An aspartate sits in a loop just past a short helix of the target, the region 4 type 2 domain of an RNA polymerase sigma factor 70-type protein. Leucines and glutamates lie nearby, giving the site a mix of greasy and acidic surface. The binder is an antibody Fv. Every structure and binding effect described here comes from calculation, and none from experiment.

Target: MLLDLLDRLPEERREAFVLTQLLGLPYTEAAALGDCPVGTVRSRVARARMTLTALIADAEEVVRPYE

Starting antibody: VH: EVQLQQSGAELVRAGSSVKMSCKASGYTFTSSIMNWVKQRPGQGLEWIGYISPKVGYTKYNEKFKGKTTLTVDKSSSTAYMQLRSLTSEDSAVYFCARQPLTETPGRLDYWGQGTTLTVSS VL: DIQMTQTTSSLSASLGDRVTISCRASQDIEDNLNWYQQKPDGTVSLLIYYASKLRSGVPSRFSGSGSGTDYSLTISNLEQEDIATYFCQQYKKKPRTFGGGTKLEIK

Modelled complex:
Amino acid sequence: MLLDLLDRLPEERREAFVLTQLLGLPYTEAAALGDCPVGTVRSRVARARMTLTALIADAEEVVRPYE
Amino acid sequence: EVQLQQSGAELVRAGSSVKMSCKASGYTFTSSIMNWVKQRPGQGLEWIGYISPKVGYTKYNEKFKGKTTLTVDKSSSTAYMQLRSLTSEDSAVYFCARQPLTETPGRLDYWGQGTTLTVSS
Amino acid sequence: DIQMTQTTSSLSASLGDRVTISCRASQDIEDNLNWYQQKPDGTVSLLIYYASKLRSGVPSRFSGSGSGTDYSLTISNLEQEDIATYFCQQYKKKPRTFGGGTKLEIK
């Protein structure tokens, strides 16, 4: 479940992902909330996506063990 | 002109709750972030947390989690802070303060006049 | 938490003097520092942001300086209206934290 997977992210990456990808804030507004440069928001989102993609792939592998 | 008008002084009993308000005018309420700050003599200023009026996102200083709830009413351009389980340690002046959405984050460019809370035993 | 220290809690000076108020952070805050003025009536105003940038409308006799862990607010040519308490505040890390304040009085 996506919410459970989000809880496995470091807090700063989870925050950046939730603010921009789920709540739809511009990266500049997420940066203001996070007290960080916009580039930091971008890198946090990118790393969050990579981690979530890996976690989703692992969950799918467990469900289908005999492939 | 930007103005933040806070609700009046409160005298409340220990153990109760209080909700104070901060009405914003002179700017688009949802285009800035509302912060709250506590001031007690001898302890200086303490940042409580903030709320994004646009999406309702909140961030709290860990010291105030469980004590404080921040909310907004977009239709009245008003931010609220509720304090629960009041003790004498909660007696203070409480400010709301606006944080603009700019490249220099963290600055509080307009402050309300403050709300004095006195908690009686 | 990053602790902000203003070791001078009270300062007296004469009109026309040059006054320097110090603020020290417990770790490098990379110029992520603001200065606020609180007048005797309780009114709070932003003076300086990002360590040295003067907010529009603030008199040029106010200036901010410093880097790393050590920062200063300087008031040149002190005026009666400068009677206030001055606070530094960092925003490098959450929670945002303030110095204890320096109360400025005029002799």
């Amino acid at each position: 479940m996506l919410l459970d997977l989000l809880d496995r992210l470091p807090e700063e990456r989870r925050e950046a992902f939730v603010l921009t990808q789920l709540l739809g804030l511009p990266y500049t507004e997420a940066a203001a909330l996070g007290d960080c440069p916009v580039g930091t928001v971008r890198s946090r989102v990118a790393r969050a996506r990579m981690t979530l993609t890996a976690l989703i792939a692992d969950a799918e592998e467990v469900v289908r063990p005999y492939e | 002109e930007v103005q933040l008008q806070q609700s009046g002084a409160e005298l409340v009993r220990a153990g109760s709750s209080v909700k104070m308000s901060c009405k914003a005018s002179g700017y688009t309420f949802t285009s800035s972030i509302m912060n709250w700050v506590k001031q007690r003599p001898g302890q200086g200023l303490e940042w409580i947390g903030y709320i994004s009026p646009k999406v309702g996102y909140t961030k709290y200083n860990e010291k105030f989690k469980g004590k404080t709830t921040l909310t907004v009413d977009k239709s009245s351009s008003t931010a609220y802070m509720q304090l629960r389980s009041l003790t004498s340690e909660d007696s203070a002046v409480y400010f709301c303060a606006r944080q603009p959405l700019t490249e220099t984050p963290g600055r509080l460019d307009y402050w309300g006049q403050g709300t004095t809370l006195t908690v009686s035993s | 938490d990053i602790q902000m220290t203003q070791t001078t809690s009270s300062l007296s000076a004469s009109l026309g003097d040059r006054v320097t108020i110090s603020c020290r952070a417990s770790q490098d805050i990379e110029d992520n520092l603001n200065w606020y003025q609180q007048k005797p009536d309780g009114t709070v105003s932003l003076l300086i942001y990002y360590a040295s940038k003067l907010r529009s409308g603030v008199p040029s006799r106010f200036s901010g300086s410093g880097s790393g862990t050590d920062y200063s607010l300087t008031i040149s040519n002190l005026e009666q209206e400068d009677i206030a308490t001055y606070f530094c505040q960092q925003y490098k890390k959450k929670p945002r934290t303030f110095g204890g304040g320096t109360k400025l009085e005029i002799k």

Residues are numbered sequentially along each chain, not by an antibody scheme. Binder residues are marked heavy or light. Each mutant is made from, and compared with, the template, meaning the best design so far.

## Heavy Leu101 to lysine

Heavy Leu101, in CDR-H3, rests against target Glu29. What does p.Leu101Lys do?

Prediction: The change is expected to hurt. Lysine keeps the packing and adds a salt bridge to Glu29, so the contacts alone do not explain the result. Heavy Lys54 already pairs with that glutamate, and another positive charge may add little.

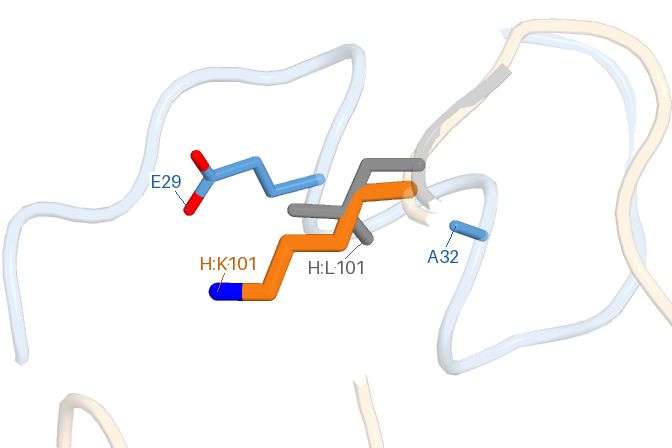
Heavy p.Leu101Lys beside target Glu29 and Ala32, with the old side chain gray, the new one orange and target residues blue, as in all close-ups. Here and below, any dashes link polar atoms that lie close in one sampled model; some don't hold up in repeat predictions, and the text doesn't count them.

## Heavy Tyr50 to arginine

In CDR-H2, heavy Tyr50 lies against target Leu33 and hydrogen-bonds to its backbone. How does p.Tyr50Arg fare?

Prediction: The calculation disfavors it. Arginine keeps both interactions and forms a salt bridge with target Asp35, but its neighbors rearrange. Heavy Ser52 gains packing on Leu33, heavy Gln99 bonds to Asp35, and light Lys94 pairs with target Glu15. Meanwhile heavy Lys59 loses Glu15, heavy Pro105 leaves target Ala32, and light Lys94 gives up the Leu33 backbone. The reshuffling may cost more than the new charge pair returns.

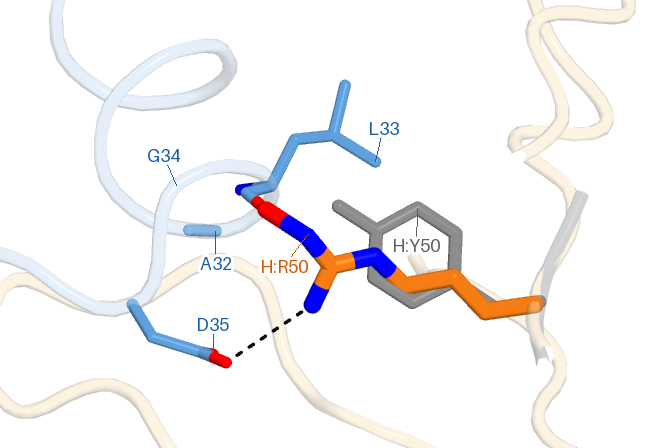
Heavy p.Tyr50Arg with target Ala32, Leu33, Gly34 and Asp35.

## Heavy Tyr57 to histidine

Heavy Tyr57, also in CDR-H2, hydrogen-bonds to target Glu15 and packs against Glu15, Leu19 and Leu23. What follows from p.Tyr57His?

Prediction: This mutant is less likely to bind, by the model. Its placement is too uncertain to read contacts from. Histidine's smaller, more polar ring probably cannot both cover the leucines and reach the glutamate.

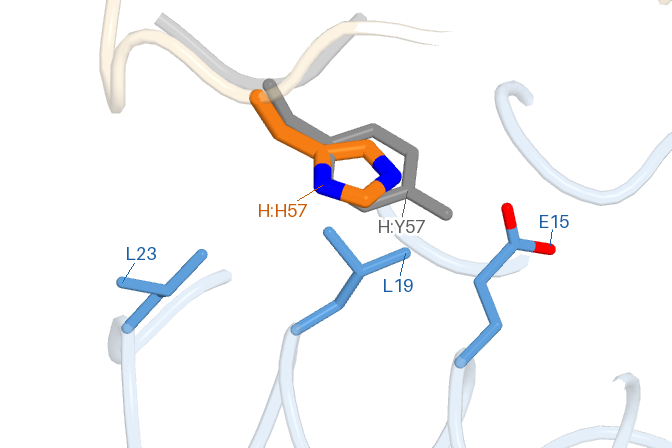
Heavy p.Tyr57His with target Glu15, Leu19 and Leu23.

## Light Tyr91 to lysine

Light Tyr91, in CDR-L3, leans on target Asp35. What is the effect of p.Tyr91Lys?

Prediction: The calculation has no real preference, and the template stays. Lysine only grazes Asp35, forming no salt bridge, and heavy Pro105 loses its own contact with that residue. These packing contacts seem to matter little.

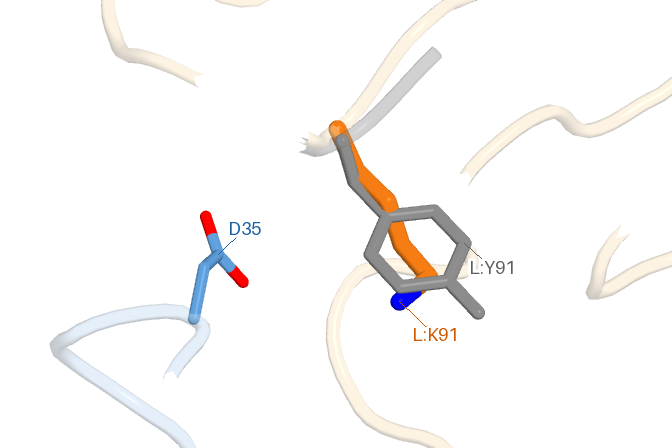
Light p.Tyr91Lys with target Asp35.

## Light Glu30 to aspartate

Light Glu30, in CDR-L1, has no consistent contact with the target. Does p.Glu30Asp alter the picture?

Prediction: It is expected neither to help nor to hurt, so it is not kept. Aspartate also stays clear of the target, and shortening a side chain there while preserving its charge presumably goes unfelt.

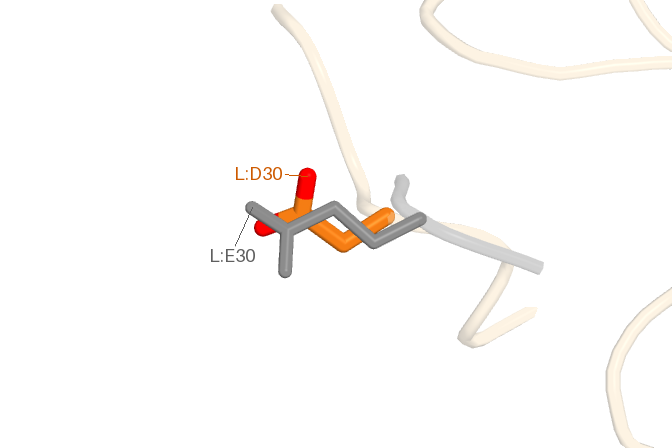
Light p.Glu30Asp, with no target residue near enough to draw.

## Heavy Tyr57 to threonine

Heavy Tyr57 spans target Glu15, Leu19 and Leu23. How does p.Tyr57Thr compare?

Prediction: The calculation strongly disfavors the change and gives no reliable binding pose. Threonine has a hydroxyl too, but holds it close to the backbone, probably out of reach of Glu15, and has no ring to lay over the leucines.

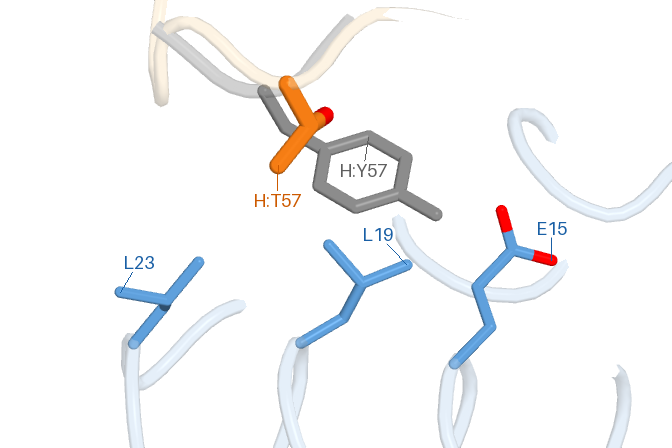
Heavy p.Tyr57Thr alongside target Glu15, Leu19 and Leu23.

## Heavy Tyr57 to aspartate

With heavy Tyr57 bonded to target Glu15 and covering Leu19 and Leu23, what should p.Tyr57Asp do?

Prediction: It is expected to hurt badly. The model cannot place this mutant with confidence. Besides removing the ring, the change would put a negative charge near a glutamate and against greasy side chains, both likely unfavorable.

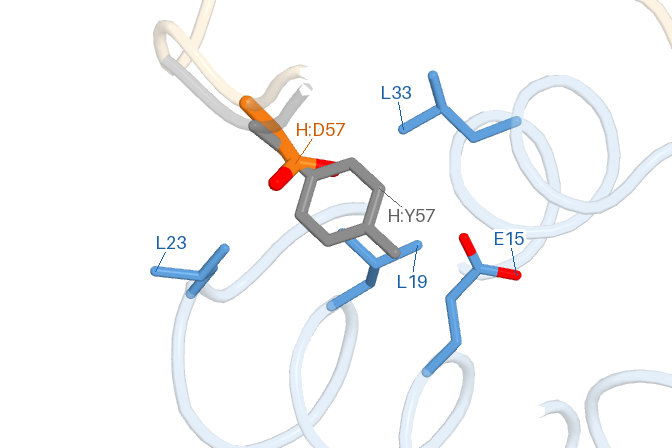
Heavy p.Tyr57Asp with target Glu15, Leu19, Leu23 and Leu33.

## Heavy Ser52 to threonine

Heavy Ser52, in CDR-H2, just brushes target Leu33. What comes of p.Ser52Thr?

Prediction: By the model, the mutant is about as likely to bind as the template, which is retained. Threonine does pack against Leu33, but an extra methyl group apparently buries too little surface to count.

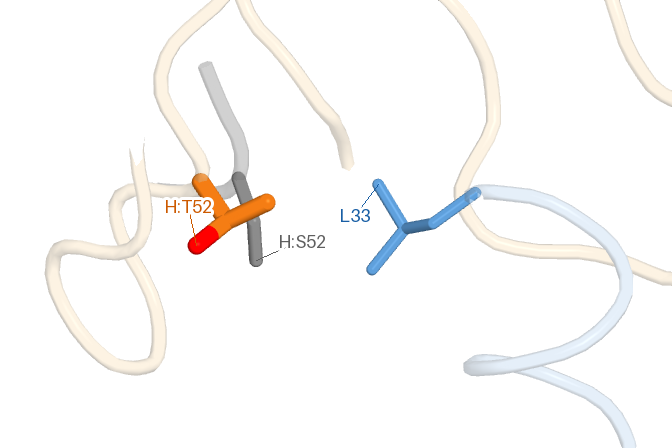
Heavy p.Ser52Thr with target Leu33.

## Heavy Ser52 to glycine

Given that faint contact between heavy Ser52 and target Leu33, how does p.Ser52Gly fare?

Prediction: The change is disfavored by the calculation, and the pose becomes uncertain. Losing so slight a contact hardly explains this. Glycine may leave a gap or make the loop more flexible.

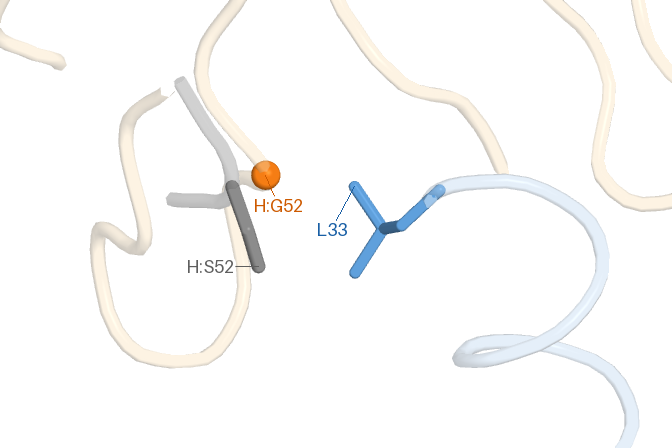
Heavy p.Ser52Gly beside target Leu33.

## Heavy Tyr57 to valine

What happens when p.Tyr57Val replaces the heavy-chain ring that lies on target Glu15, Leu19 and Leu23?

Prediction: Binding is less likely, by the model, and no dependable pose emerges. Valine is hydrophobic but short, and its side chain cannot hydrogen-bond. Together, the changes here suggest that tyrosine's reach, ring and hydroxyl work as a unit.

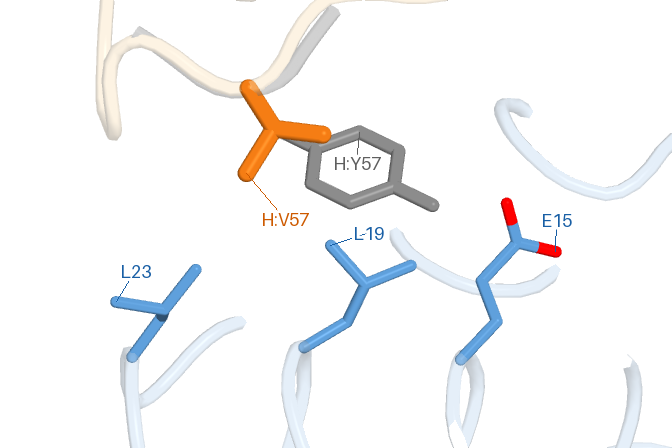
Heavy p.Tyr57Val near target Glu15, Leu19 and Leu23.

## Heavy Ile33 to phenylalanine

Heavy Ile33, in CDR-H1, sits against target Ala32 and Leu33. What does p.Ile33Phe do there?

Prediction: The change is expected to hurt. The mutant has no trustworthy pose, so the reason is a guess: isoleucine may already fill the space beside the helix, leaving no room for a rigid ring.

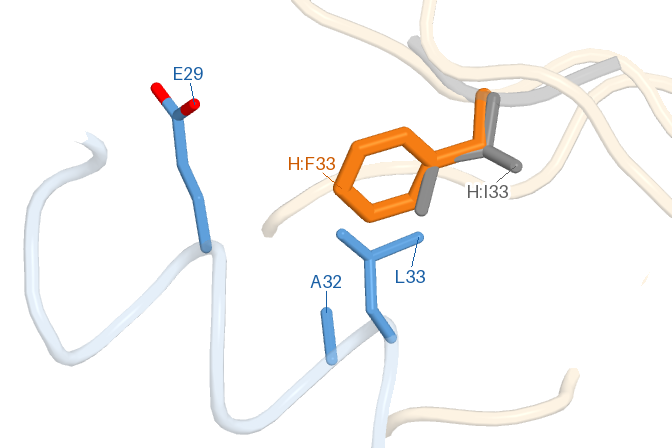
Heavy p.Ile33Phe with target Glu29, Ala32 and Leu33.

## Heavy Ser52 to phenylalanine

Heavy Ser52 makes only glancing contact with target Leu33. What is the effect of p.Ser52Phe?

Prediction: The calculation favors this mutant, and it becomes the template. The ring packs against target Leu25, Glu29 and Leu33. It probably fills a largely hydrophobic hollow that glycine, serine and threonine are too small to occupy.

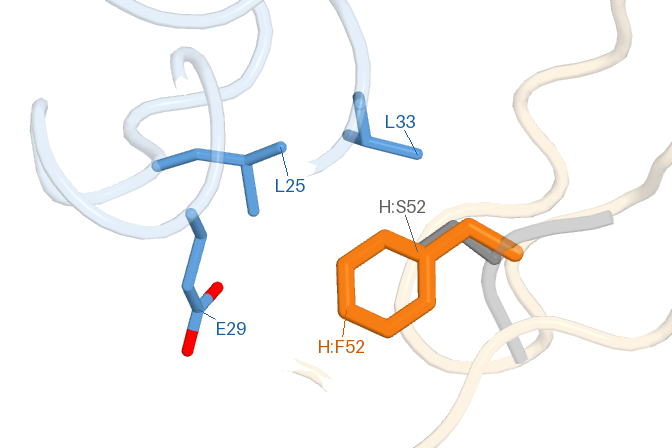
Heavy p.Ser52Phe with target Leu25, Glu29 and Leu33.

## Light Lys94 to phenylalanine

Light Lys94, in CDR-L3, forms a salt bridge with target Asp35 and a hydrogen bond to the Leu33 backbone. How does p.Lys94Phe fare?

Prediction: It is expected to help, and joins heavy Phe52 in the template. The ring trades those polar interactions for packing on target Gly34 and Asp35, while heavy Lys59 loses its salt bridge to target Glu11. Glycine leaves the backbone exposed, which may suit a flat ring, and light Arg96 is still there to balance the aspartate's charge.

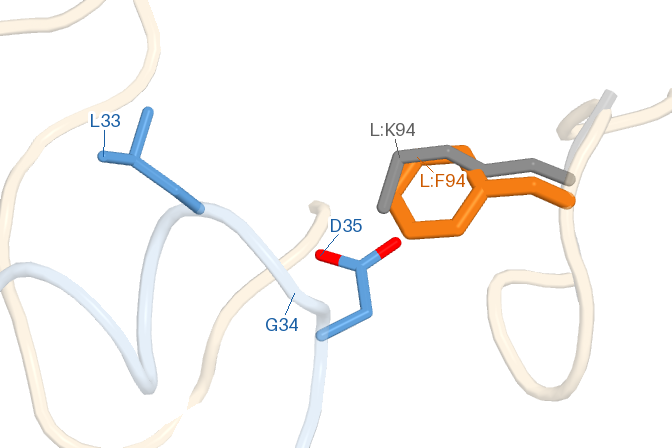
Light p.Lys94Phe with target Leu33, Gly34 and Asp35.

## Heavy Val55 to phenylalanine

In the current template, heavy Val55 of CDR-H2 touches target Leu25. What follows from p.Val55Phe?

Prediction: This mutant is much less likely to bind, by the model. The ring reaches target Leu23 as well as Leu25, but heavy Lys54 loses both its packing on Leu25 and its salt bridge to Glu29. Added bulk close to heavy Phe52 probably crowds the lysine out of position.

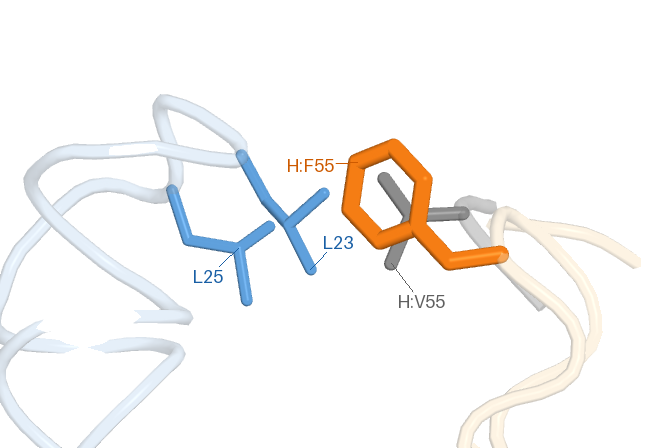
Heavy p.Val55Phe with target Leu23 and Leu25.

## Heavy Thr104 to proline

Heavy Thr104, in CDR-H3, makes no lasting contact with the target. What does p.Thr104Pro do?

Prediction: The change is favored by the calculation and is carried into the template. Proline has no steady target contact either, so direct interactions do not account for the result. It may stiffen the loop in a shape that suits the target.

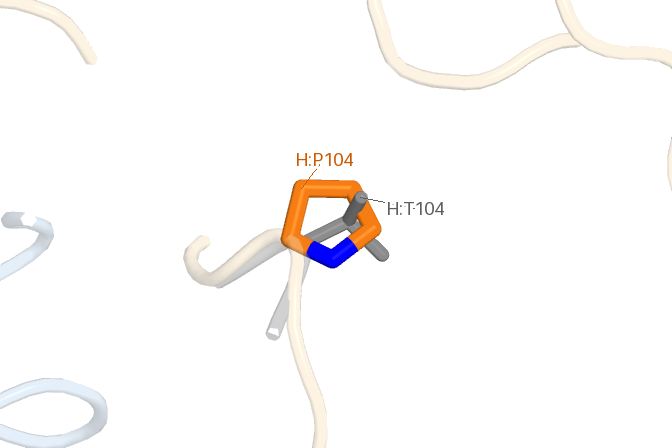
Heavy p.Thr104Pro, with no target residue close enough to show.

## Heavy Tyr50 to leucine

Heavy Tyr50 still packs on target Leu33 and bonds to its backbone. How does p.Tyr50Leu compare?

Prediction: Leucine is expected to hurt. It scarcely reaches Leu33 and loses the hydrogen bond, although heavy Lys59 now bonds to that backbone. With arginine also disfavored, tyrosine seems to offer the right reach and polarity without unsettling its neighbors.

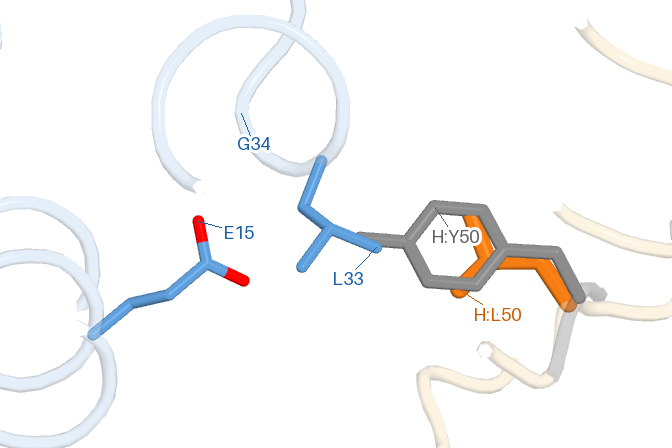
Heavy p.Tyr50Leu with target Glu15, Leu33 and Gly34.

## Light Arg96 to isoleucine

Light Arg96, in CDR-L3, forms a salt bridge with target Asp35. What comes of p.Arg96Ile?

Prediction: The calculation strongly disfavors it, and the binding pose is no longer reliable. With phenylalanine at light 94, the change removes the aspartate's remaining positive partner, probably leaving its charge unbalanced among hydrophobic groups.

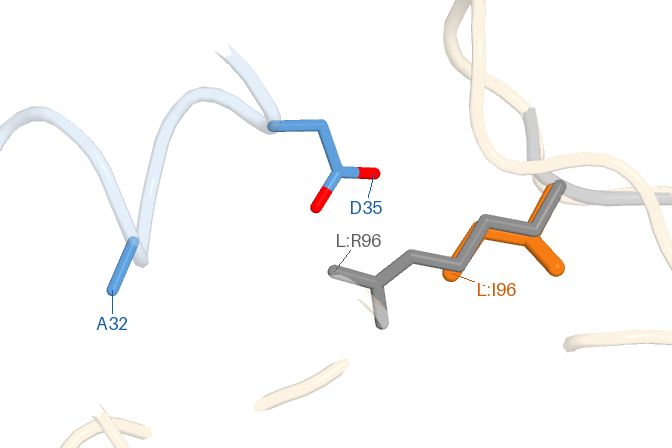
Light p.Arg96Ile, laid onto the template's pose, with target Ala32 and Asp35.

## The resulting design

The best design carries heavy p.Ser52Phe + heavy p.Thr104Pro + light p.Lys94Phe. By the model, it is far more likely to bind than the starting antibody, and its interface is predicted with confidence.

Final antibody: VH: EVQLQQSGAELVRAGSSVKMSCKASGYTFTSSIMNWVKQRPGQGLEWIGYIFPKVGYTKYNEKFKGKTTLTVDKSSSTAYMQLRSLTSEDSAVYFCARQPLTEPPGRLDYWGQGTTLTVSS VL: DIQMTQTTSSLSASLGDRVTISCRASQDIEDNLNWYQQKPDGTVSLLIYYASKLRSGVPSRFSGSGSGTDYSLTISNLEQEDIATYFCQQYKKFPRTFGGGTKLEIK

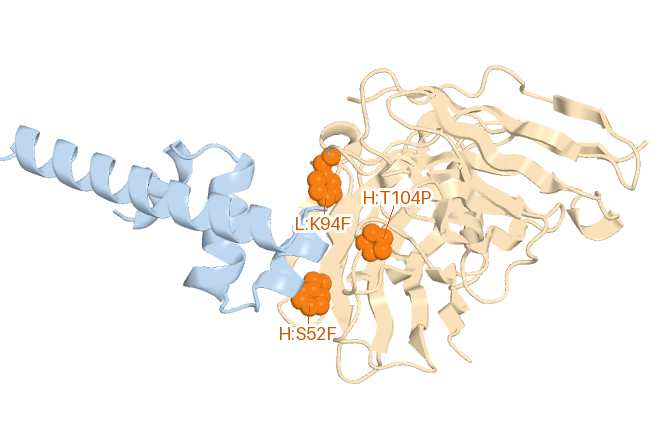
The whole final complex, with the target pale blue, the binder pale orange and the side chains that differ from the start as orange spheres.

## What this target wants

The predictions favor aromatic cover for the target's leucines: tyrosine at heavy 50 for Leu33 and its backbone, phenylalanine at heavy 52 across Leu25, Glu29 and Leu33, and tyrosine at heavy 57 over Leu19, Leu23 and Leu33, with a hydrogen bond to Glu15.

At target Asp35, they favor arginine at light 96 for the charge and phenylalanine at light 94 for packing along Gly34 and Asp35. Proline is preferred to threonine at heavy 104, perhaps for loop shape. Heavy Lys54 and Lys59 pair with target Glu29 and Glu15, and heavy Gln99 and Gly106 hydrogen-bond to the Ala32 backbone and Asp35, though none of these binder residues is changed to test its worth.

The calculations argue against shrinking heavy Tyr57, putting glycine at heavy 52 or removing the charge of light Arg96. They also disfavor rings in place of the compact heavy Ile33 and Val55, leucine or arginine at heavy 50, and lysine at heavy 101. Acidic as this site is, an added salt bridge is not enough to improve predicted binding, and extra bulk is favored only where there appears to be room for it.